# Mutations in a minibinder against a Pseudomonas DUF4198 domain-containing protein

The target was a DUF4198 domain-containing protein from Pseudomonas.

Target sequence: MRLPLSLATTISLLSIQAVEAHGIWTEKRYGQLEVIYGHGAEDDPYAAEKIKEVWAYDLKGKTIPVTVQRESDHARLSPLSKPAVLTVTLDNGVWSQTKDGKSVDASKAEVPGAISTSHSFKYSLAILQPHADIPANLRLRMVIRPLRDPTEVGVGHSLPVEVTIDGKPIADLALFDDYRGMPDATPVKTDARGRATVTVRNAGLNVIAAQAKLPNEGENQVSQTSLSTTLTFVGEAHQH

Starting binder sequence: MRRRDDDDLDRLLRRFYNIFSREEGERYMAALLRASKGISPDTVVILYFADDDGNTYEVTSDDVRRQMRR

A model of the two together, with the target as the first chain:
């Protein structure tokens, strides 16, 4: 086995971005919205207290109160009136990396031999109705924002998006345009203005995903901040 | 896990009713109680709200029930 150190480092960084990212998004199940913690077709249980904020907005971008029902291994959401836009923030906690590349859900002090730690945050933006005025301040640190109404884009057609972190466009960032169906497909990349054109892949629920790592931000004993975000919408049904 | 003491509950409810009108606030509290009916006592139902500065707060079904008993 021969991998130069620089090549192995590059492969590890790409693998971390592609393989370890679970996303969050929302799906309607049995008449109620649930927060999904998943990768592709798999979803996993999660501690519902990890959900820190949920916001809902009507068609005009006005806030709608939303209840969060924390079950033992997931959360259910009930907006108090019909939402057009829904956001979720999940604090996934601190994860430690070992020399063999595994991520352990524990602090560095609890994982002997850990080489780095990451504080993981996950975000979701859902567009639930056509013609929504998406608020400028979504209270999400990382956002994939559609640049036109995604519910009006038919299967196989283009949707321009912009990705920001802290309001700043992020260039050269991988976007996965069918995260539920094809999470390992070759991504598209954002351009110098943080924009990309994705393809709407599904007549039903679409989940577009991105993730990023930021260097240490002053949090004690944390090497980096890991962010992931999704954009979720139901595409336009059959084109005539 | 930690329940609010009486002073913290008072501060939370003052914030809530400073942000929402009496009519809106009463409607939202009633909706929170309705959402909590018939569910496991181990389940927490939470409503999120914010002030004009963007600070966020939580009110729970337990907070409302406690206020109604006081």
């Amino acid at each position: 086995m021969r991998l130069p150190l620089s090549l192995a480092t590059t492969i590890s960084l790409l693998s971390i971005q592609a393989v370890e990212a679970h996303g969050i998004w929302t799906e309607k199940r049995y008449g109620q919205l649930e927060v999904i913690y998943g990768h592709g077709a798999e979803d996993d249980p999660y501690a519902a207290e990890k959900i820190k904020e949920v916001w809902a907005y009507d068609l005009k971008g006005k806030t709608i109160p939303v209840t969060v029902q924390r079950e033992s291994d997931h959360a259910r959401l009930s907006p108090l009136s019909k939402p057009a836009v829904l956001t979720v923030t999940l604090d996934n906690g601190v994860w430690s990396q070992t020399k063999d590349g595994k991520s352990v859900d524990a602090s560095k002090a609890e994982v002997p031999g850990a080489i780095s730690t990451s504080h993981s945050f996950k975000y979701s933006l859902a567009i639930l109705q056509p013609h929504a005025d998406i608020p400028a301040n979504l209270r999400l640190r990382m956002v994939i924002r559609p640049l036109r109404d995604p519910t009006e884009v038919g299967v196989g057609h283009s949707l321009p998006v912009e990705v920001t972190i802290d309001g700043k466009p992020i260039a050269d960032l991988a976007l996965f345009d069918d995260y539920r169906g094809m999470p390992d497909a070759t991504p598209v990349k954002t351009d110098a203005r943080g924009r990309a054109t994705v393809t709407v892949r599904n007549a039903g629920l679409n989940v577009i995903a991105a993730q990023a790592k930021l260097p240490n931000e002053g949090e004690n004993q944390v090497s980096q901040t890991s962010l992931s975000t999704t954009l979720t919408f139901v595409g336009e049904a059959h084109q005539h | 896990m930690r329940r609010r003491d009486d002073d913290d509950l008072d501060r939370l409810l003052r914030r809530f009713y400073n942000i929402f009108s009496r009519e809106e606030g009463e409607r939202y509290m009633a909706a929170l109680l309705r959402a909590s009916k018939g569910i496991s006592p181990d389940t927490v139902v939470i409503l999120y709200f914010a002030d004009d500065d963007g600070n966020t707060y939580e009110v729970t079904s337990d907070d409302v029930r406690r206020q109604m008993r006081r």

All structures and binding changes came from a prediction model and its scoring of the interface, not from experiments.

## 1. Ala31Trp + Val44Tyr + Ala50Tyr

Binder Ala31, in helix 2, lay against target Leu80. In strand 1, Val44 formed a backbone hydrogen bond with target Arg70, and Ala50 touched target Trp55. The design was predicted to bind worse and had no reliable pose. Three large aromatic rings may have crowded the interface, although none could be blamed individually.

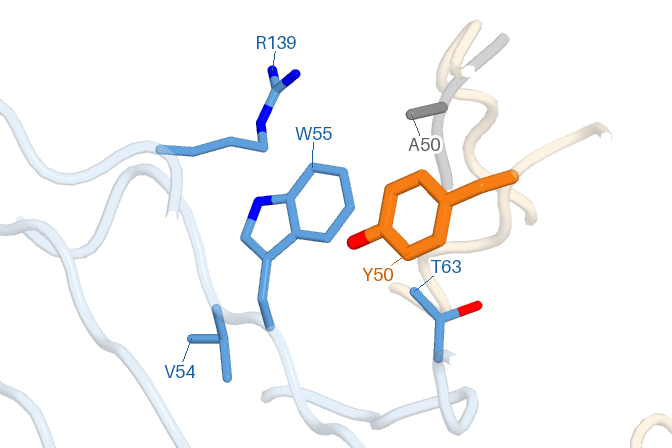
Ala50Tyr near target Val54, Trp55, Thr63 and Arg139, with the old side chain in gray, the new one in orange and target residues in blue. Throughout, dashed lines are the polar contacts of just the one model drawn; only those that persist from model to model count as bonds in the text.

## 2. Gly54Asp

The backbone of binder Gly54, in strand 2, was hydrogen-bonded to target Arg139. The mutation was predicted to be harmless but was not kept. Asp54 formed a salt bridge with Arg139 instead, apparently trading one polar contact for another of similar value.

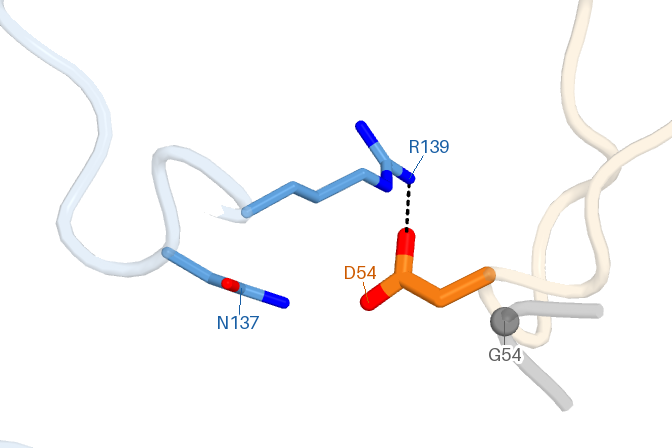
Gly54Asp beside target Asn137 and Arg139.

## 3. Lys37Arg + Tyr57Phe

Neither Lys37, in a binder loop, nor Tyr57, in strand 2, touched the target consistently. By the score, the design was level with the parent sequence, which was retained. Both new residues also lacked steady contacts, though binder Thr43 gained a hydrogen bond to target Glu71. Conservative changes at such positions probably mattered little.

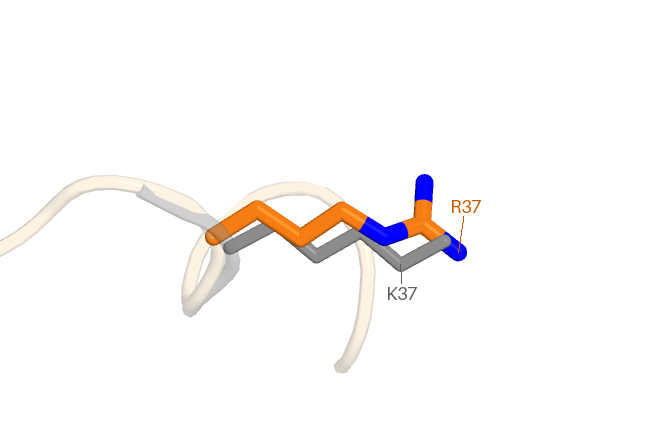
Lys37Arg, with no target residue close enough to draw.

## 4. Ile39Leu + Ile46Met

Binder loop residue Ile39 grazed target Gln69. Ile46, in strand 1, paired its backbone with target Val68 and rested against Arg70. The pair was predicted to be harmful, and the model could not place the binder with confidence. Losing a β-branched residue, which favors strand geometry, at position 46 may have loosened the pairing, but the two effects were not separated.

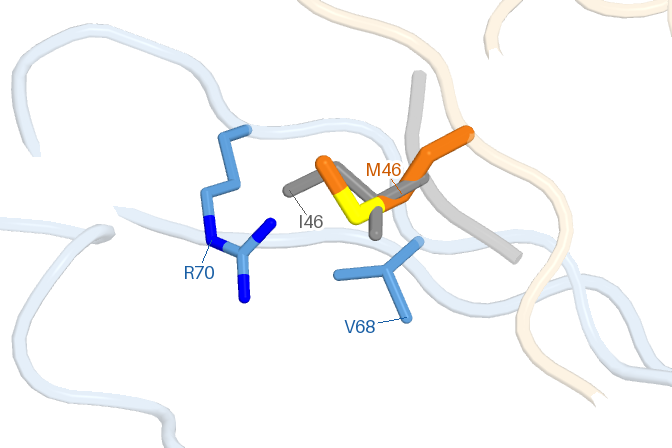
Ile46Met beside target Val68 and Arg70.

## 5. Tyr17Ala

Tyr17, in binder helix 1, had no stable contact with the target. Predicted binding was essentially unchanged, and the mutation was set aside. Ala17 made no steady contact either, and binder Thr43 lost its packing against target Gln69. The ring appeared dispensable.

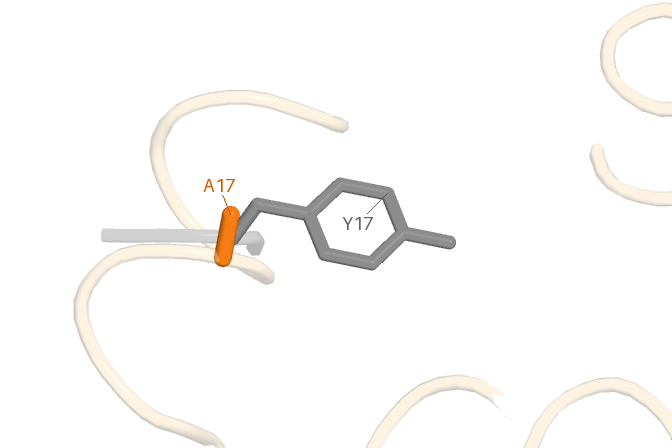
Tyr17Ala, with no target residue within drawing range.

## 6. Arg14Gln + Glu58Asn

Binder Arg14, in helix 1, had no persistent target contact, while Glu58, in strand 2, brushed target Lys52. This design was superior by the score and became the parent sequence. Neither amide side chain engaged the target steadily, but binder Thr56 now packed against target Arg139. The gain may have been indirect, and neither mutation could be credited alone.

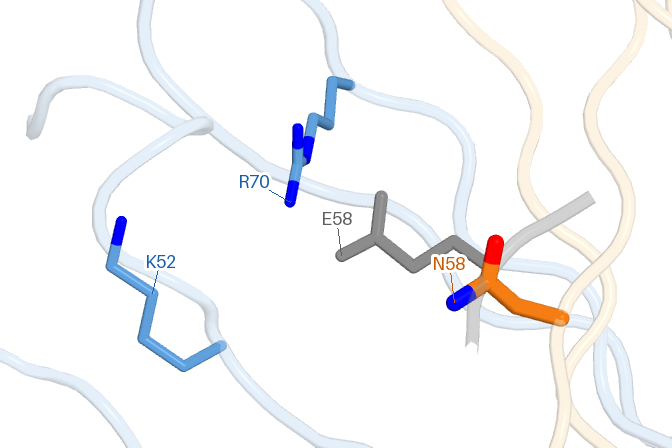
Glu58Asn near target Lys52 and Arg70.

## 7. Tyr28Asp + Val44Ala + Leu47Phe

Tyr28, in binder helix 2, covered target Pro65 and Leu80, and Val44 was backbone-paired with target Arg70. Leu47, in strand 1, touched target Pro65, Val66, Thr67 and Leu80. The design was predicted to bind far worse, with no dependable pose. Placing a charge on a largely nonpolar patch, lowering strand propensity and enlarging a well-packed leucine could each have contributed.

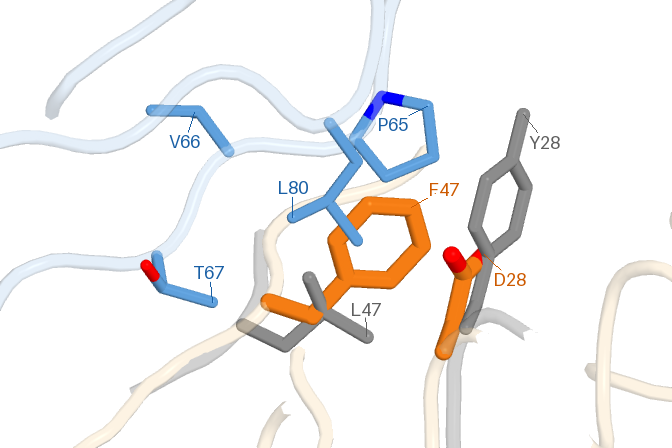
Leu47Phe and Tyr28Asp, superimposed on the earlier pose, near target Pro65, Val66, Thr67 and Leu80.

## 8. Tyr48Phe + Tyr57Phe

Binder Tyr48, in strand 1, hydrogen-bonded to the backbone of target Lys52, packed against Trp55 and Val68, and paired its backbone with Val66. Binder Tyr57 only skimmed target Trp55. The design was inferior by the score, and its pose was uncertain. Because Tyr57Phe had been tolerated in design 3, loss of the Tyr48 hydroxyl was the likelier cause, though it was not tested alone.

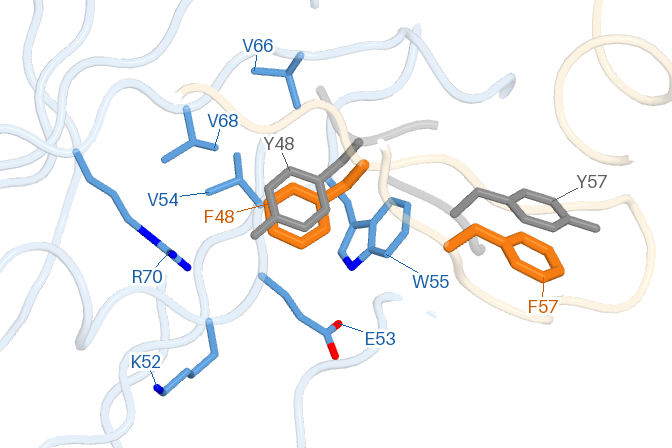
Tyr48Phe and Tyr57Phe with target Lys52 through Trp55, Val66, Val68 and Arg70.

## 9. Ile39Ala

In the parent sequence, loop residue Ile39 packed against target Gln69. The mutant was predicted to bind far better and was carried forward. Ala39 kept the same contact, so contacts alone did not explain the gain. A smaller side chain may have let the loop settle more easily against this polar residue.

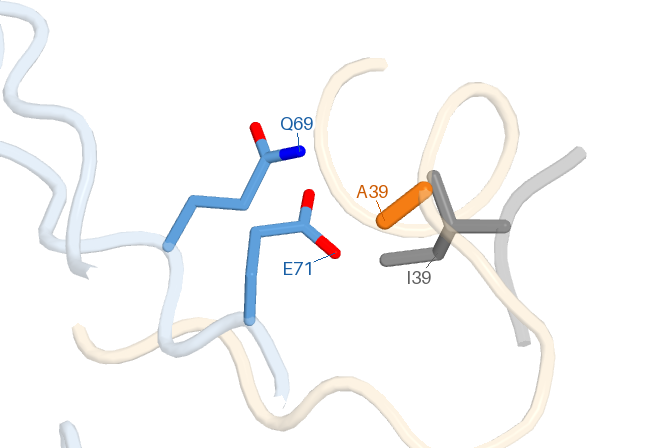
Ile39Ala beside target Gln69 and Glu71.

## 10. Leu9Tyr

Binder Leu9, in helix 1, made no lasting target contact. The mutation was predicted to be harmful and was dropped. Tyr9 made none either, yet binder Ala39 and Thr43 both lost their packing against target Gln69. The larger ring may have disturbed the binder's own fold.

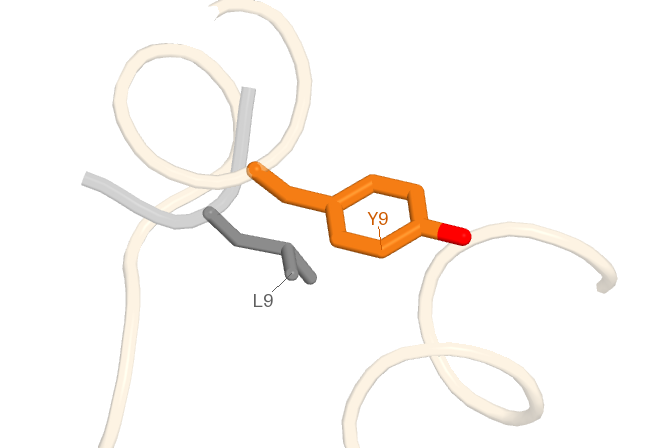
Leu9Tyr, with no target residue near enough to show.

## 11. Ala31Gly

The methyl group of binder Ala31 rested on target Leu80. By the score, this design was far inferior to the parent sequence. Gly31 had no steady target contact, and binder Tyr48 lost its packing against target Glu53. Glycine removed a nonpolar contact and probably also destabilized helix 2.

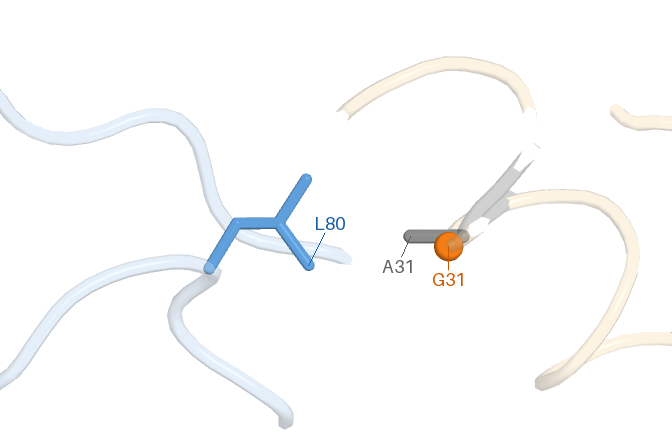
Ala31Gly opposite target Leu80.

## 12. Phe20Ser

Phe20, in a binder loop, lay against target Pro65. Much worse binding was predicted for the mutant. Ser20 did not maintain the contact. Aromatic rings pack well against proline, and a small polar side chain probably could replace neither that interaction nor any support the ring gave the fold.

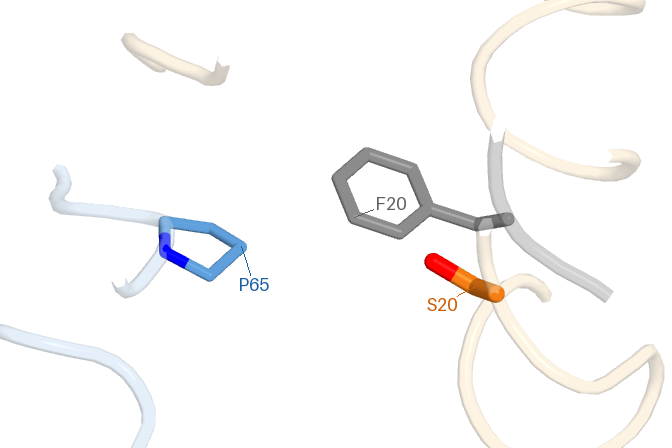
Phe20Ser opposite target Pro65.

## 13. Asp6Glu + Leu9Tyr

Asp6 and Leu9, both in binder helix 1, lacked regular target contacts. Together the mutations were predicted to be very harmful. The new residues lacked such contacts too, leaving the loss unexplained at the interface. Leu9Tyr alone had been unfavorable in design 10, and Asp6Glu may have compounded its effect.

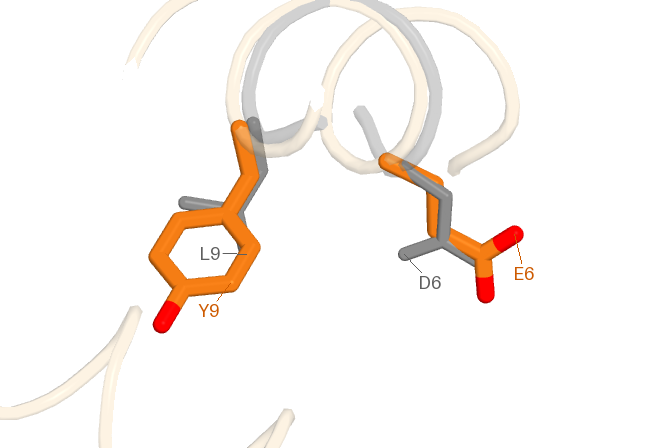
Asp6Glu and Leu9Tyr, with no target residue close enough to draw.

## 14. Arg27Ile + Thr43Ser + Leu47Tyr

Binder Arg27, in helix 2, lightly touched target Leu80. Thr43, in strand 1, packed against target Gln69 and Arg70 and hydrogen-bonded to Glu71, while Leu47 contacted target Pro65 through Thr67 and Leu80. The design proved far inferior by the score.

Ile27 had no steady contact, Ser43 kept only packing against Glu71, and Tyr47 lost Pro65. Binder Ala35, Ser40 and Val44 gained contacts with target Thr67, Glu71 and Arg70, respectively. However, binder Tyr48 lost its backbone bond to target Val66, and Ala50 and Thr56 lost target Thr63 and Arg139. As in design 7, a ring at position 47 may have displaced the strand, though it was never introduced alone.

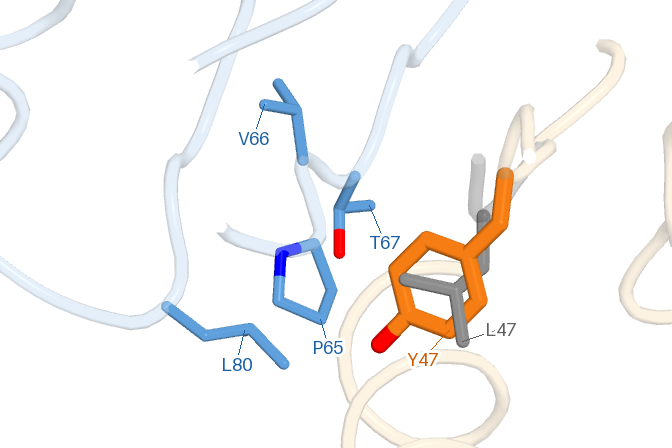
Leu47Tyr near target Pro65, Val66, Thr67 and Leu80.

## 15. Arg27His + Val45Thr + Tyr57Val

Binder Arg27 and Tyr57 made marginal contacts with target Leu80 and Trp55, respectively. Val45, in strand 1, packed against target Thr67 and Gln69. The combination was predicted to be helpful and was adopted.

The pose shifted, and Thr45 hydrogen-bonded to target Thr67 while packing against it and Leu80. His27 and Val57 had no steady contacts. Binder Tyr28 gained packing against target Lys62 and hydrogen bonds to Thr63. Binder Phe20 left target Pro65, and Tyr28 and Ala31 left Leu80. Threonine retains valine's branched shape and adds a hydroxyl, which plausibly suited Thr67, but its contribution was not isolated.

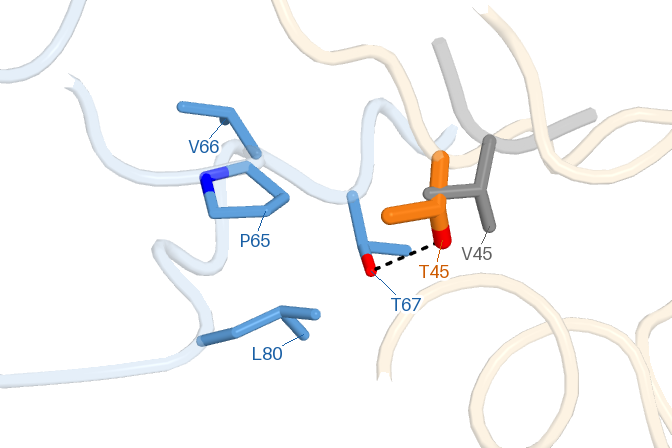
Val45Thr near target Pro65, Val66, Thr67 and Leu80, with the old binder superimposed on the new pose.

## What the predictions favor

Design 15 was the best overall, with a confidently modelled interface and far better predicted binding than the start. It carried Arg14Gln + Arg27His + Ile39Ala + Val45Thr + Tyr57Val + Glu58Asn.

Final binder sequence: MRRRDDDDLDRLLQRFYNIFSREEGEHYMAALLRASKGASPDTVTILYFADDDGNTVNVTSDDVRRQMRR

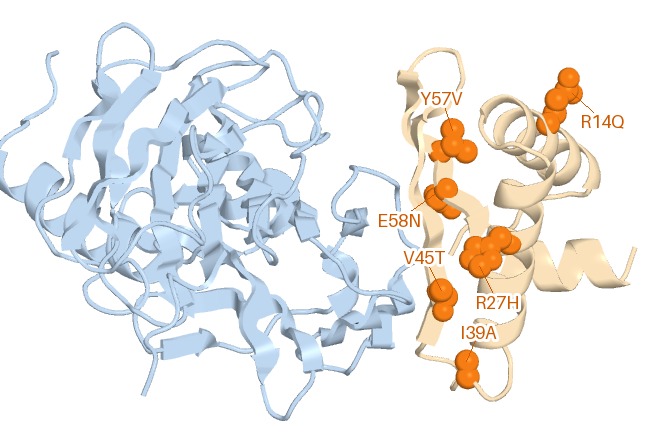
The final complex, with the target in pale blue, the binder in pale orange and side chains that differ from the start as orange spheres.

The predictions favor a binder that pairs with the target strand spanning Val66 to Arg70. Binder Asp42, Val44 and Ile46 made backbone bonds to target Arg70, Val68 and Val66, a two-residue shift from the starting register. Along this strand, the preferred side chains are β-branched at positions 43 to 46, including a threonine facing target Thr67. Leu47 suits target Thr63 through Pro65, and Tyr48 offers a ring for target Glu53 through Trp55 and a hydroxyl for the Lys52 backbone.

Around the strand, the final model favors Tyr28 against target Lys62, Thr63 and Pro65, acidic Glu24 in a salt bridge with Lys62, and small Ala35 against Leu80. Binder Gly54 and Thr56 meet target Arg139 and Trp55. Alanine at binder position 39 gave the clearest single-mutation gain.

The predictions disfavor Gly31, Ser20 and Tyr9 in the binder, even though these positions lie outside the final interface. Less certainly, because they were tested only in combinations, they argue against aromatic rings at position 47, a charge at 28, loss of β-branching at 44 or 46, and removal of the Tyr48 hydroxyl.